The starting design is a 65-residue minibinder that lays two helices against the murein DD-endopeptidase MepS/murein LD-carboxypeptidase from the FCB group. All structures and binding effects here are computed rather than measured, and may be mistaken.

Target sequence: MNRRRLSGALPAVAAAAALAAGCASTPVYTGGGIDCRGAAWSAGVSSSAGAPVSADDNRMMDIIEAWIGTPYRYGGETKNGVDCSGFTQAVFREMGVSIPRTASTQAEAAEKVQPGDLRFGDIIFFNTSGGGISHCGIYIGDGFFVHASARRGVVRQSLANPYYFSRIVSAGRFL

Starting design: MAKEKIKIYVEELEDIRDYFKELVENFLKNPSKENLDAIKSFKEHFEIFLSFFIKAMEEYVKENQ

Predicted complex (target, then binder):
């Protein structure tokens, strides 16, 4: 028996736990307490699924690339300075899709995405303030997202980063 | 490419270090169960981060064979 072949069973168990129990591993901090929802996202982080696969995905990635390096500005909406939800809104507008201005209203309007179904172009929502959804970024596959970071501007970020991973609230889809 | 992933992970190490320092400072200011649990969560999430980091390194080794 190959003990490494349990990798198929372990990802399947994590996905089943995400659907059934929501707490397949250690709960995550959500700024106001411990939450089992973060445990389900470890399966999505371990997957290379969600890389760009279509002409539209490639066009969106080109748009995102053009934003990388843009400085952060609270309330900003342009390449002279942008905040987290201004960045997501601007990228989607360039794709011809209108989404709300703030992270929390984007989360409310989006089609809900289950952790195992994360794919390129989904928006990941975070609680970085302790008071609910307060940050967001665009999933670009392979365990990475792009966001407007207050410290670094628009950058690629690992979803496995302990700070961001512990703060995941939900994901949403507009495409 | 595995090399590009490795570079991203390396750049995140300083932020992760600073985050851990912040967690410890918060615990020292307020030694509560909540602040200790945040440190325990960091440990488990950092182990996940390291596993992806090492996986990228393993991929890079294969690419150079």
């Amino acid at each position: 028996m190959n003990r490494r072949r349990l990798s198929g069973a372990l990802p399947a168990v994590a996905a089943a736990a995400a659907l059934a129990a929501g707490c397949a591993s250690t709960p995550v901090y959500t700024g106001g307490g411990i939450d089992c929802r973060g445990a389900a996202w470890s399966a999505g982080v371990s997957s290379s699924a969600g890389a760009p696969v279509s002409a539209d995905d490639n066009r969106m990635m080109d748009i995102i690339e053009a934003w990388i390096g843009t400085p952060y500005r609270y309330g900003g909406e342009t390449k002279n300075g942008v905040d987290c939800s201004g960045f997501t809104q601007a990228v989607f507008r360039e794709m011809g899709v209108s989404i709300p201005r703030t992270a929390s209203t984007q989360a409310e309007a989006a089609e809900k995405v289950q952790p195992g179904d994360l794919r390129f172009g989904d928006i990941i929502f975070f609680n970085t303030s302790g008071g609910g959804i307060s940050h967001c970024g665009i999933y670009i596959g392979d365990g990475f997202f792009v966001h407007a970071s207050a410290r670094r501007g628009v950058v690629r970020q690992s979803l496995a980063n302990p700070y961001y991973f512990s703060r995941i609230v939900s994901a949403g889809r507009f495409l | 490419m595995a090399k590009e992933k490795i570079k991203i992970y390396v750049e995140e190490l300083e932020d992760i270090r600073d985050y851990f320092k912040e967690l410890v400072e918060n615990f020292l200011k307020n030694p509560s169960k909540e602040n200790l649990d945040a440190i325990k969560s960091f440990k488990e999430h950092f182990e996940i981060f390291l596993s992806f980091f090492i996986k990228a390194m393993e991929e890079y080794v294969k690419e150079n064979q």

On the binder's first helix, K5 forms a salt bridge with target D142 and joins binder I8 and Y9 around target F144. Binder E12 hydrogen-bonds to target Q157, N161 and the S158 backbone, while binder D15 pairs with target R152. Binder I16 and Y19, with F42, H45, F46 and F49 from the second helix, surround the target's loop residue P162. Binder F52 rests against target V45, S46 and A160.

## Variant 1: position 45

Following replacement of H with K at position 45, the binder is predicted to bind about as strongly as before. Histidine touches target V28, P162, F165 and S166, whereas lysine keeps only P162 and F165, suggesting that the other contacts contribute little. The starting design is retained.

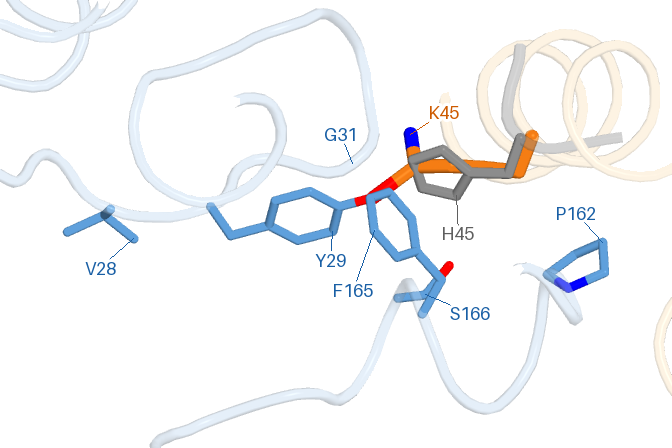
H to K at position 45, with the old side chain gray, the new one orange and target residues, including V28, P162, F165 and S166, blue. In every panel, a dashed line is a polar contact in that particular model; the text counts only contacts that most of the models share.

## Variant 2: positions 11 and 49

The variant with E to Y at position 11 and F to K at position 49 is predicted to have much lower affinity. Binder E11 only grazes target R152, while binder F49 covers target A160 and P162. The variant cannot be placed reliably and is dropped. Burying a charge at position 49 is a plausible cause, although the replacements are not separated.

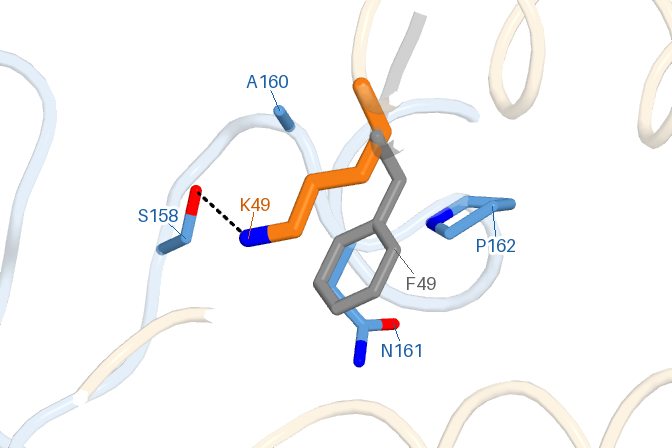
F to K at position 49, beside target S158, A160, N161 and P162.

## Variant 3: position 12

With E to Q at position 12, predicted binding goes down. Glutamine keeps the hydrogen bonds to target Q157 and the S158 backbone but loses the one to N161. It also lacks the negative charge, which may be the more important loss near target R152. Glutamate stays.

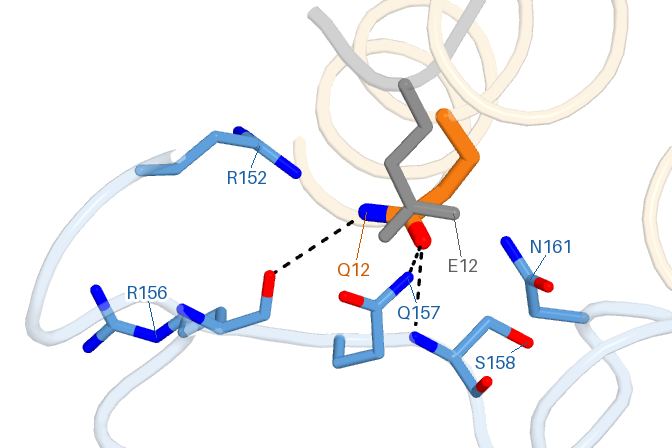
E to Q at position 12, with target R152, Q157, S158 and N161.

## Variant 4: positions 16 and 44

It seems that I to L at position 16 and E to D at position 44, placed together in the best design so far, matter little for predicted binding. The pose shifts, but leucine meets target N161 and P162 as the similarly sized isoleucine does. Neither acid at position 44 makes a lasting target contact. The pair is not kept.

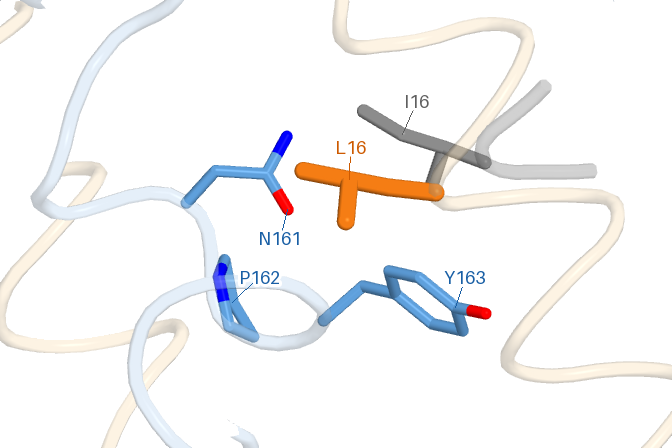
I to L at position 16, beside target N161, P162 and Y163.

## Variant 5: position 16

Should I to K at position 16 be adopted, the target is expected to be held far more weakly. Isoleucine lies against target N161 and P162, and with lysine no dependable binding arrangement emerges. A charged group probably fits poorly in the nonpolar cluster around the proline, so isoleucine remains.

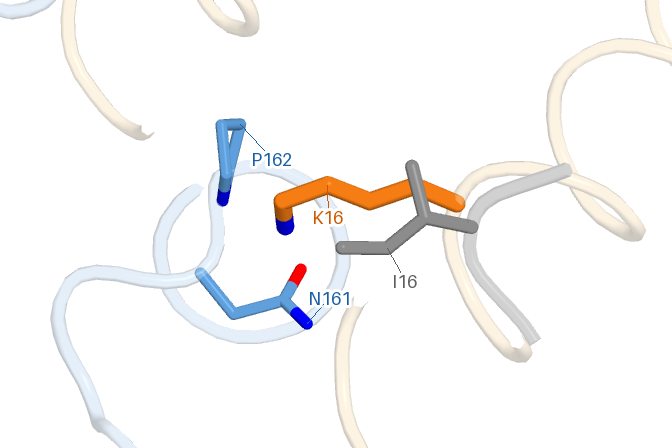
I to K at position 16, with target N161 and P162.

## Variant 6: position 44

The binder bearing E to R at position 44 is predicted to perform like the best design so far. Neither side chain consistently engages the target, which probably explains why even a charge reversal is tolerated. The replacement is not carried forward.

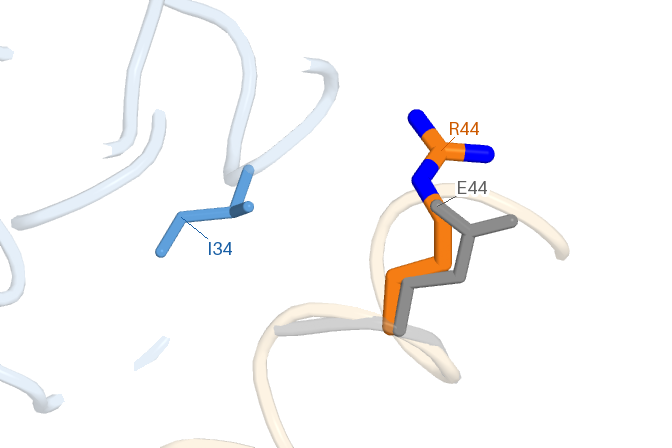
E to R at position 44 near target I34, with the old binder laid onto the new pose.

## Variant 7: positions 8 and 19

Following I to W at position 8 and Y to W at position 19, the binder is predicted to bind more weakly. Binder W8 retains contact with target F144 and R156. Binder W19 touches target Y163 and R167 but lacks tyrosine's contact with P162 and its hydrogen bond to R167. The pose shifts, adding packing of binder K5 against target D142 and binder I48 against target F165. The losses at position 19 may outweigh these gains, though either tryptophan could be responsible, and neither is kept.

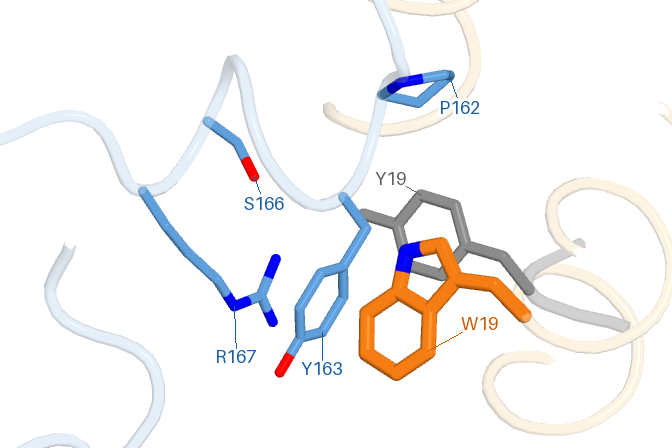
Y to W at position 19, with target P162, Y163, S166 and R167.

## Variant 8: position 49

The replacement F to L at position 49 is computed to be affinity-lowering. Phenylalanine spans target A160 and P162, but leucine reaches only A160. As the binder repositions, its E14 gains a salt bridge with target R151 and its I16 loses target N161. Hydrophobicity alone appears insufficient here, and the broader aromatic ring is retained.

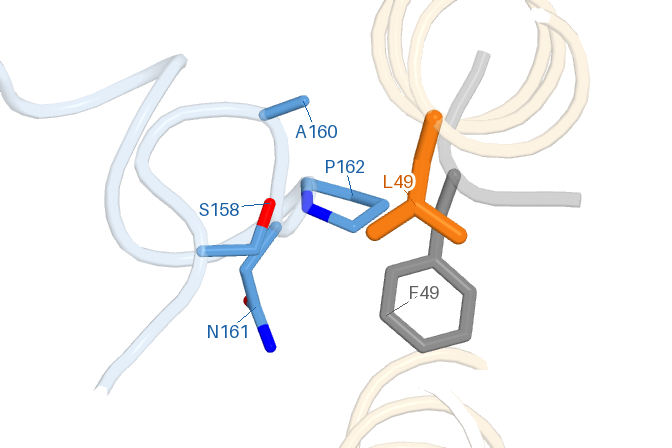
F to L at position 49, beside target S158, A160, N161 and P162.

## Variant 9: position 16

With I to Y at position 16, predicted binding falls sharply. Isoleucine fits against target N161 and P162, whereas the tyrosine variant has no trustworthy pose and is discarded. Together with the leucine and lysine results, this suggests a site suited to a medium-sized aliphatic side chain.

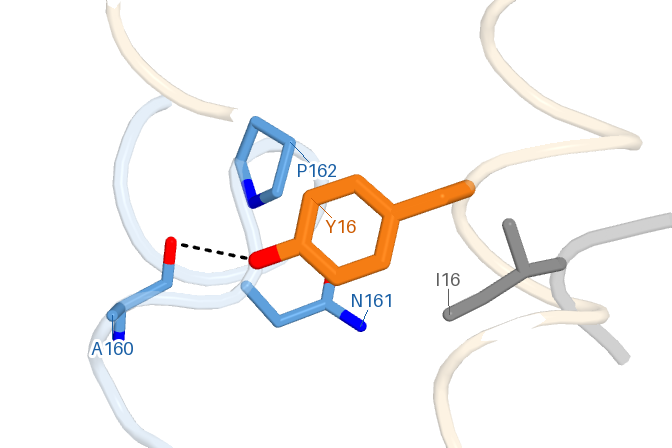
I to Y at position 16, with target A160, N161 and P162.

## Variant 10: positions 15 and 45

Placed in the best design so far, D to Y at position 15 and H to W at position 45 seem highly unfavorable to predicted binding. Tyrosine cannot reproduce the salt bridge from binder D15 to target R152, and tryptophan may crowd histidine's site beside target P162 and F165. The variant's placement is uncertain and either replacement could be responsible. Both are set aside.

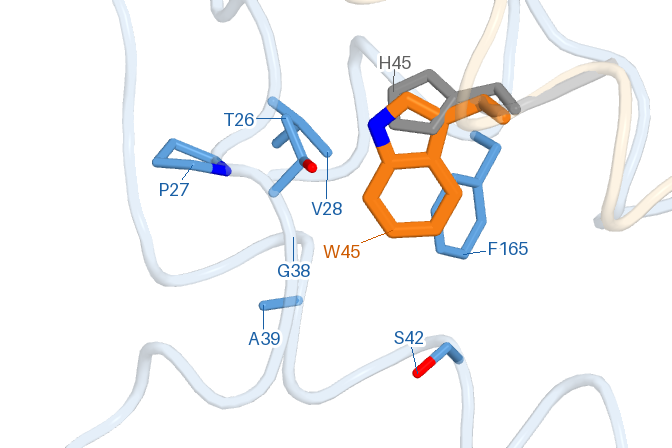
H to W at position 45 near target P27, V28, S42 and F165, with the variant laid onto the earlier design's pose.

## Variant 11: position 11

Should E to D at position 11 be adopted, the target is expected to be held more tightly. Both acids only brush target R152, so the contacts do not explain the gain. This variant becomes the best design so far.

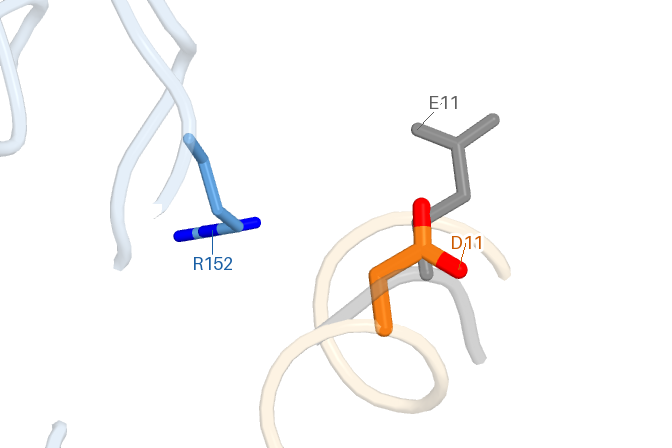
E to D at position 11, beside target R152.

## Variant 12: position 5

The binder bearing K to L at position 5 is predicted to fall far short of the best design so far. Leucine still touches target F144, but the salt bridge to target D142 disappears and the pose changes. That charge pair probably anchors this end of the helix, and lysine stays.

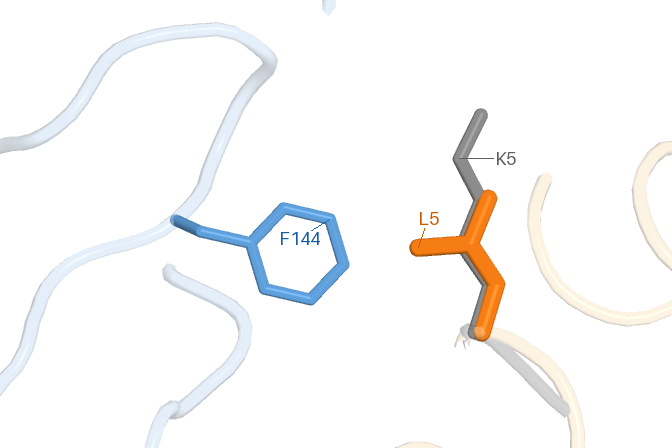
K to L at position 5 beside target F144, with the old binder laid onto the new pose.

## Variant 13: position 12

Following E to Y at position 12, the binder is predicted to bind far more weakly. Glutamate hydrogen-bonds to target Q157, N161 and the S158 backbone, while tyrosine yields no reliable complex. A bulky, neutral ring presumably suits this polar site poorly, and it is not kept.

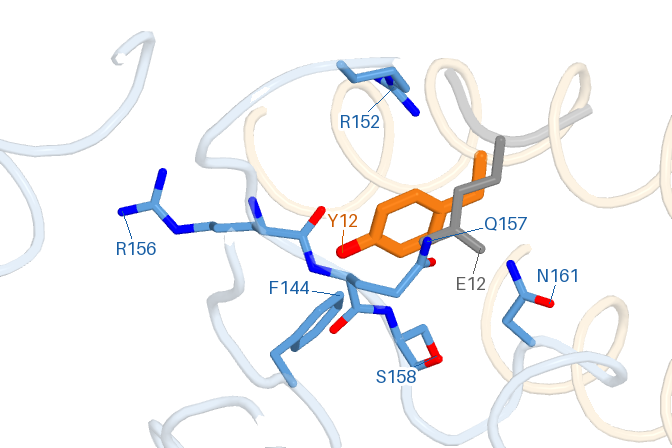
E to Y at position 12, among target residues including R152, Q157, S158 and N161.

## Variant 14: position 12

The replacement E to D at position 12 is computed to be affinity-enhancing. Aspartate gives up the hydrogen bond to target N161, keeps those to Q157 and the S158 backbone, and adds a salt bridge with target R152. Binder I8 now touches target Q157, binder D15 hydrogen-bonds to it, and binder F49 reaches target S158. The shorter acid may let the binder settle closer. It joins binder D11 in the best design so far.

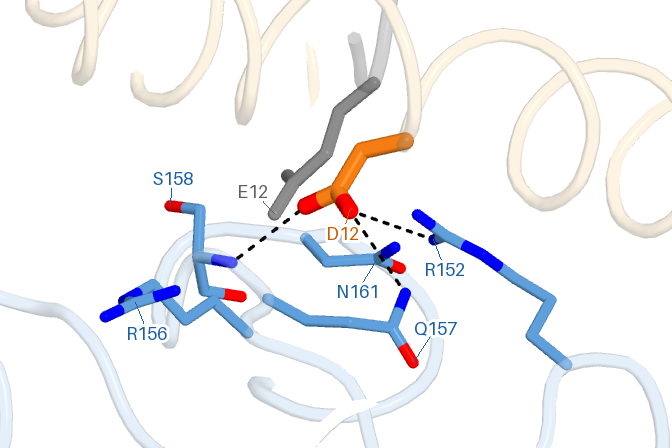
E to D at position 12, with target R152, Q157, S158 and N161.

## Variant 15: position 41

With S to A at position 41, predicted binding stays about level. Serine skims target I34, whereas alanine contacts target P27. This apparently peripheral exchange is not carried forward.

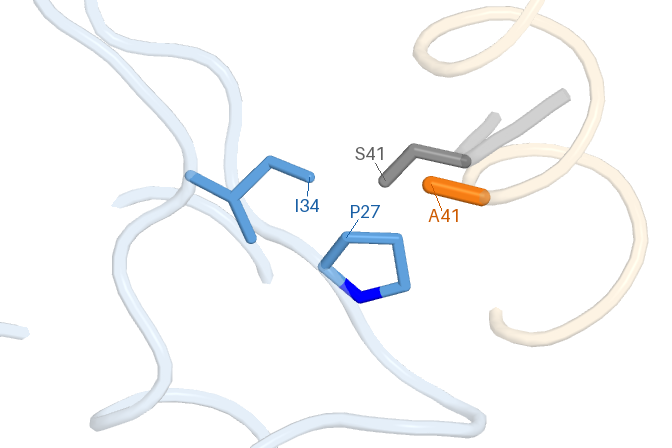
S to A at position 41, with target P27 and I34.

## Variant 16: positions 48 and 52

It seems that I to L at position 48 and F to L at position 52, placed in the best design so far, are favorable to predicted binding. Position 48 exchanges contact with target A17 for S42, A160 and F165. Position 52 keeps target S46 but releases V45 and A160. Better packing at 48 may outweigh the smaller footprint at 52, but neither replacement is tested alone. Both are kept.

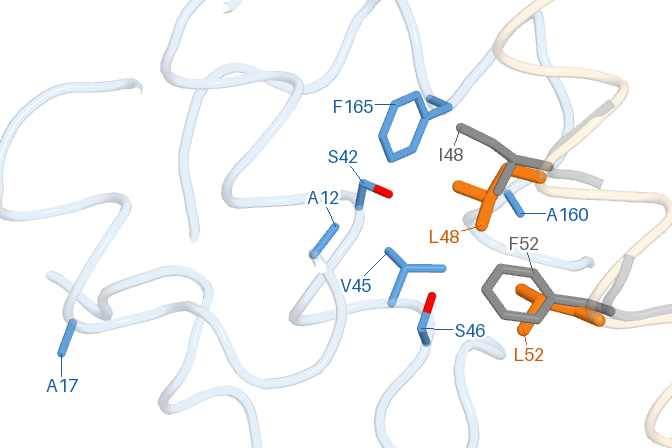
I to L at position 48 and F to L at position 52, with target residues including A17, S42, V45, S46, A160 and F165.

## The best design and the target's preferences

The best design overall carries D11, D12, L48 and L52. It is predicted to bind far better than the starting design, through a confidently modelled interface.

Final design: MAKEKIKIYVDDLEDIRDYFKELVENFLKNPSKENLDAIKSFKEHFELFLSLFIKAMEEYVKENQ

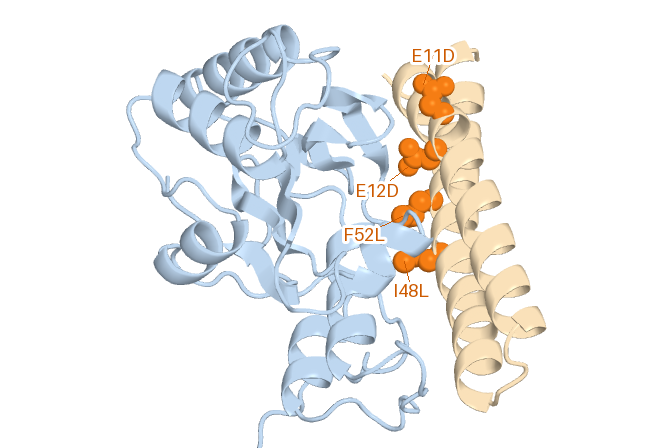
The whole final complex, with the target pale blue, the binder pale orange and side chains that differ from the start as orange spheres.

The predictions favor complementary charges along the binder's first helix. Lysine at position 5 pairs with target D142, and aspartate at 12 engages target R152, Q157 and the S158 backbone. Aspartate is also preferred over glutamate at 11, for unclear reasons. In the final model, binder E14, D15 and D18 pair with target R151, and D15 also with target R152, although their individual contributions are untested.

The predictions also favor close nonpolar packing around target A160 and P162, with a medium-sized aliphatic residue at binder position 16, phenylalanine at 49, and leucines as a pair at 48 and 52. Binder Y19, F42 and F46 help enclose the proline, while binder I8 and Y9 cover target F144. Binder positions 41 and 44 tolerate the replacements tried, and 45 accepts lysine.

The changes to avoid, on these predictions, are removing the charge at binder position 5 or 12, placing lysine or tyrosine at 16, and shrinking 49 to leucine. Introducing larger aromatic residues together at 8 and 19, or at 15 and 45, is likewise disfavored.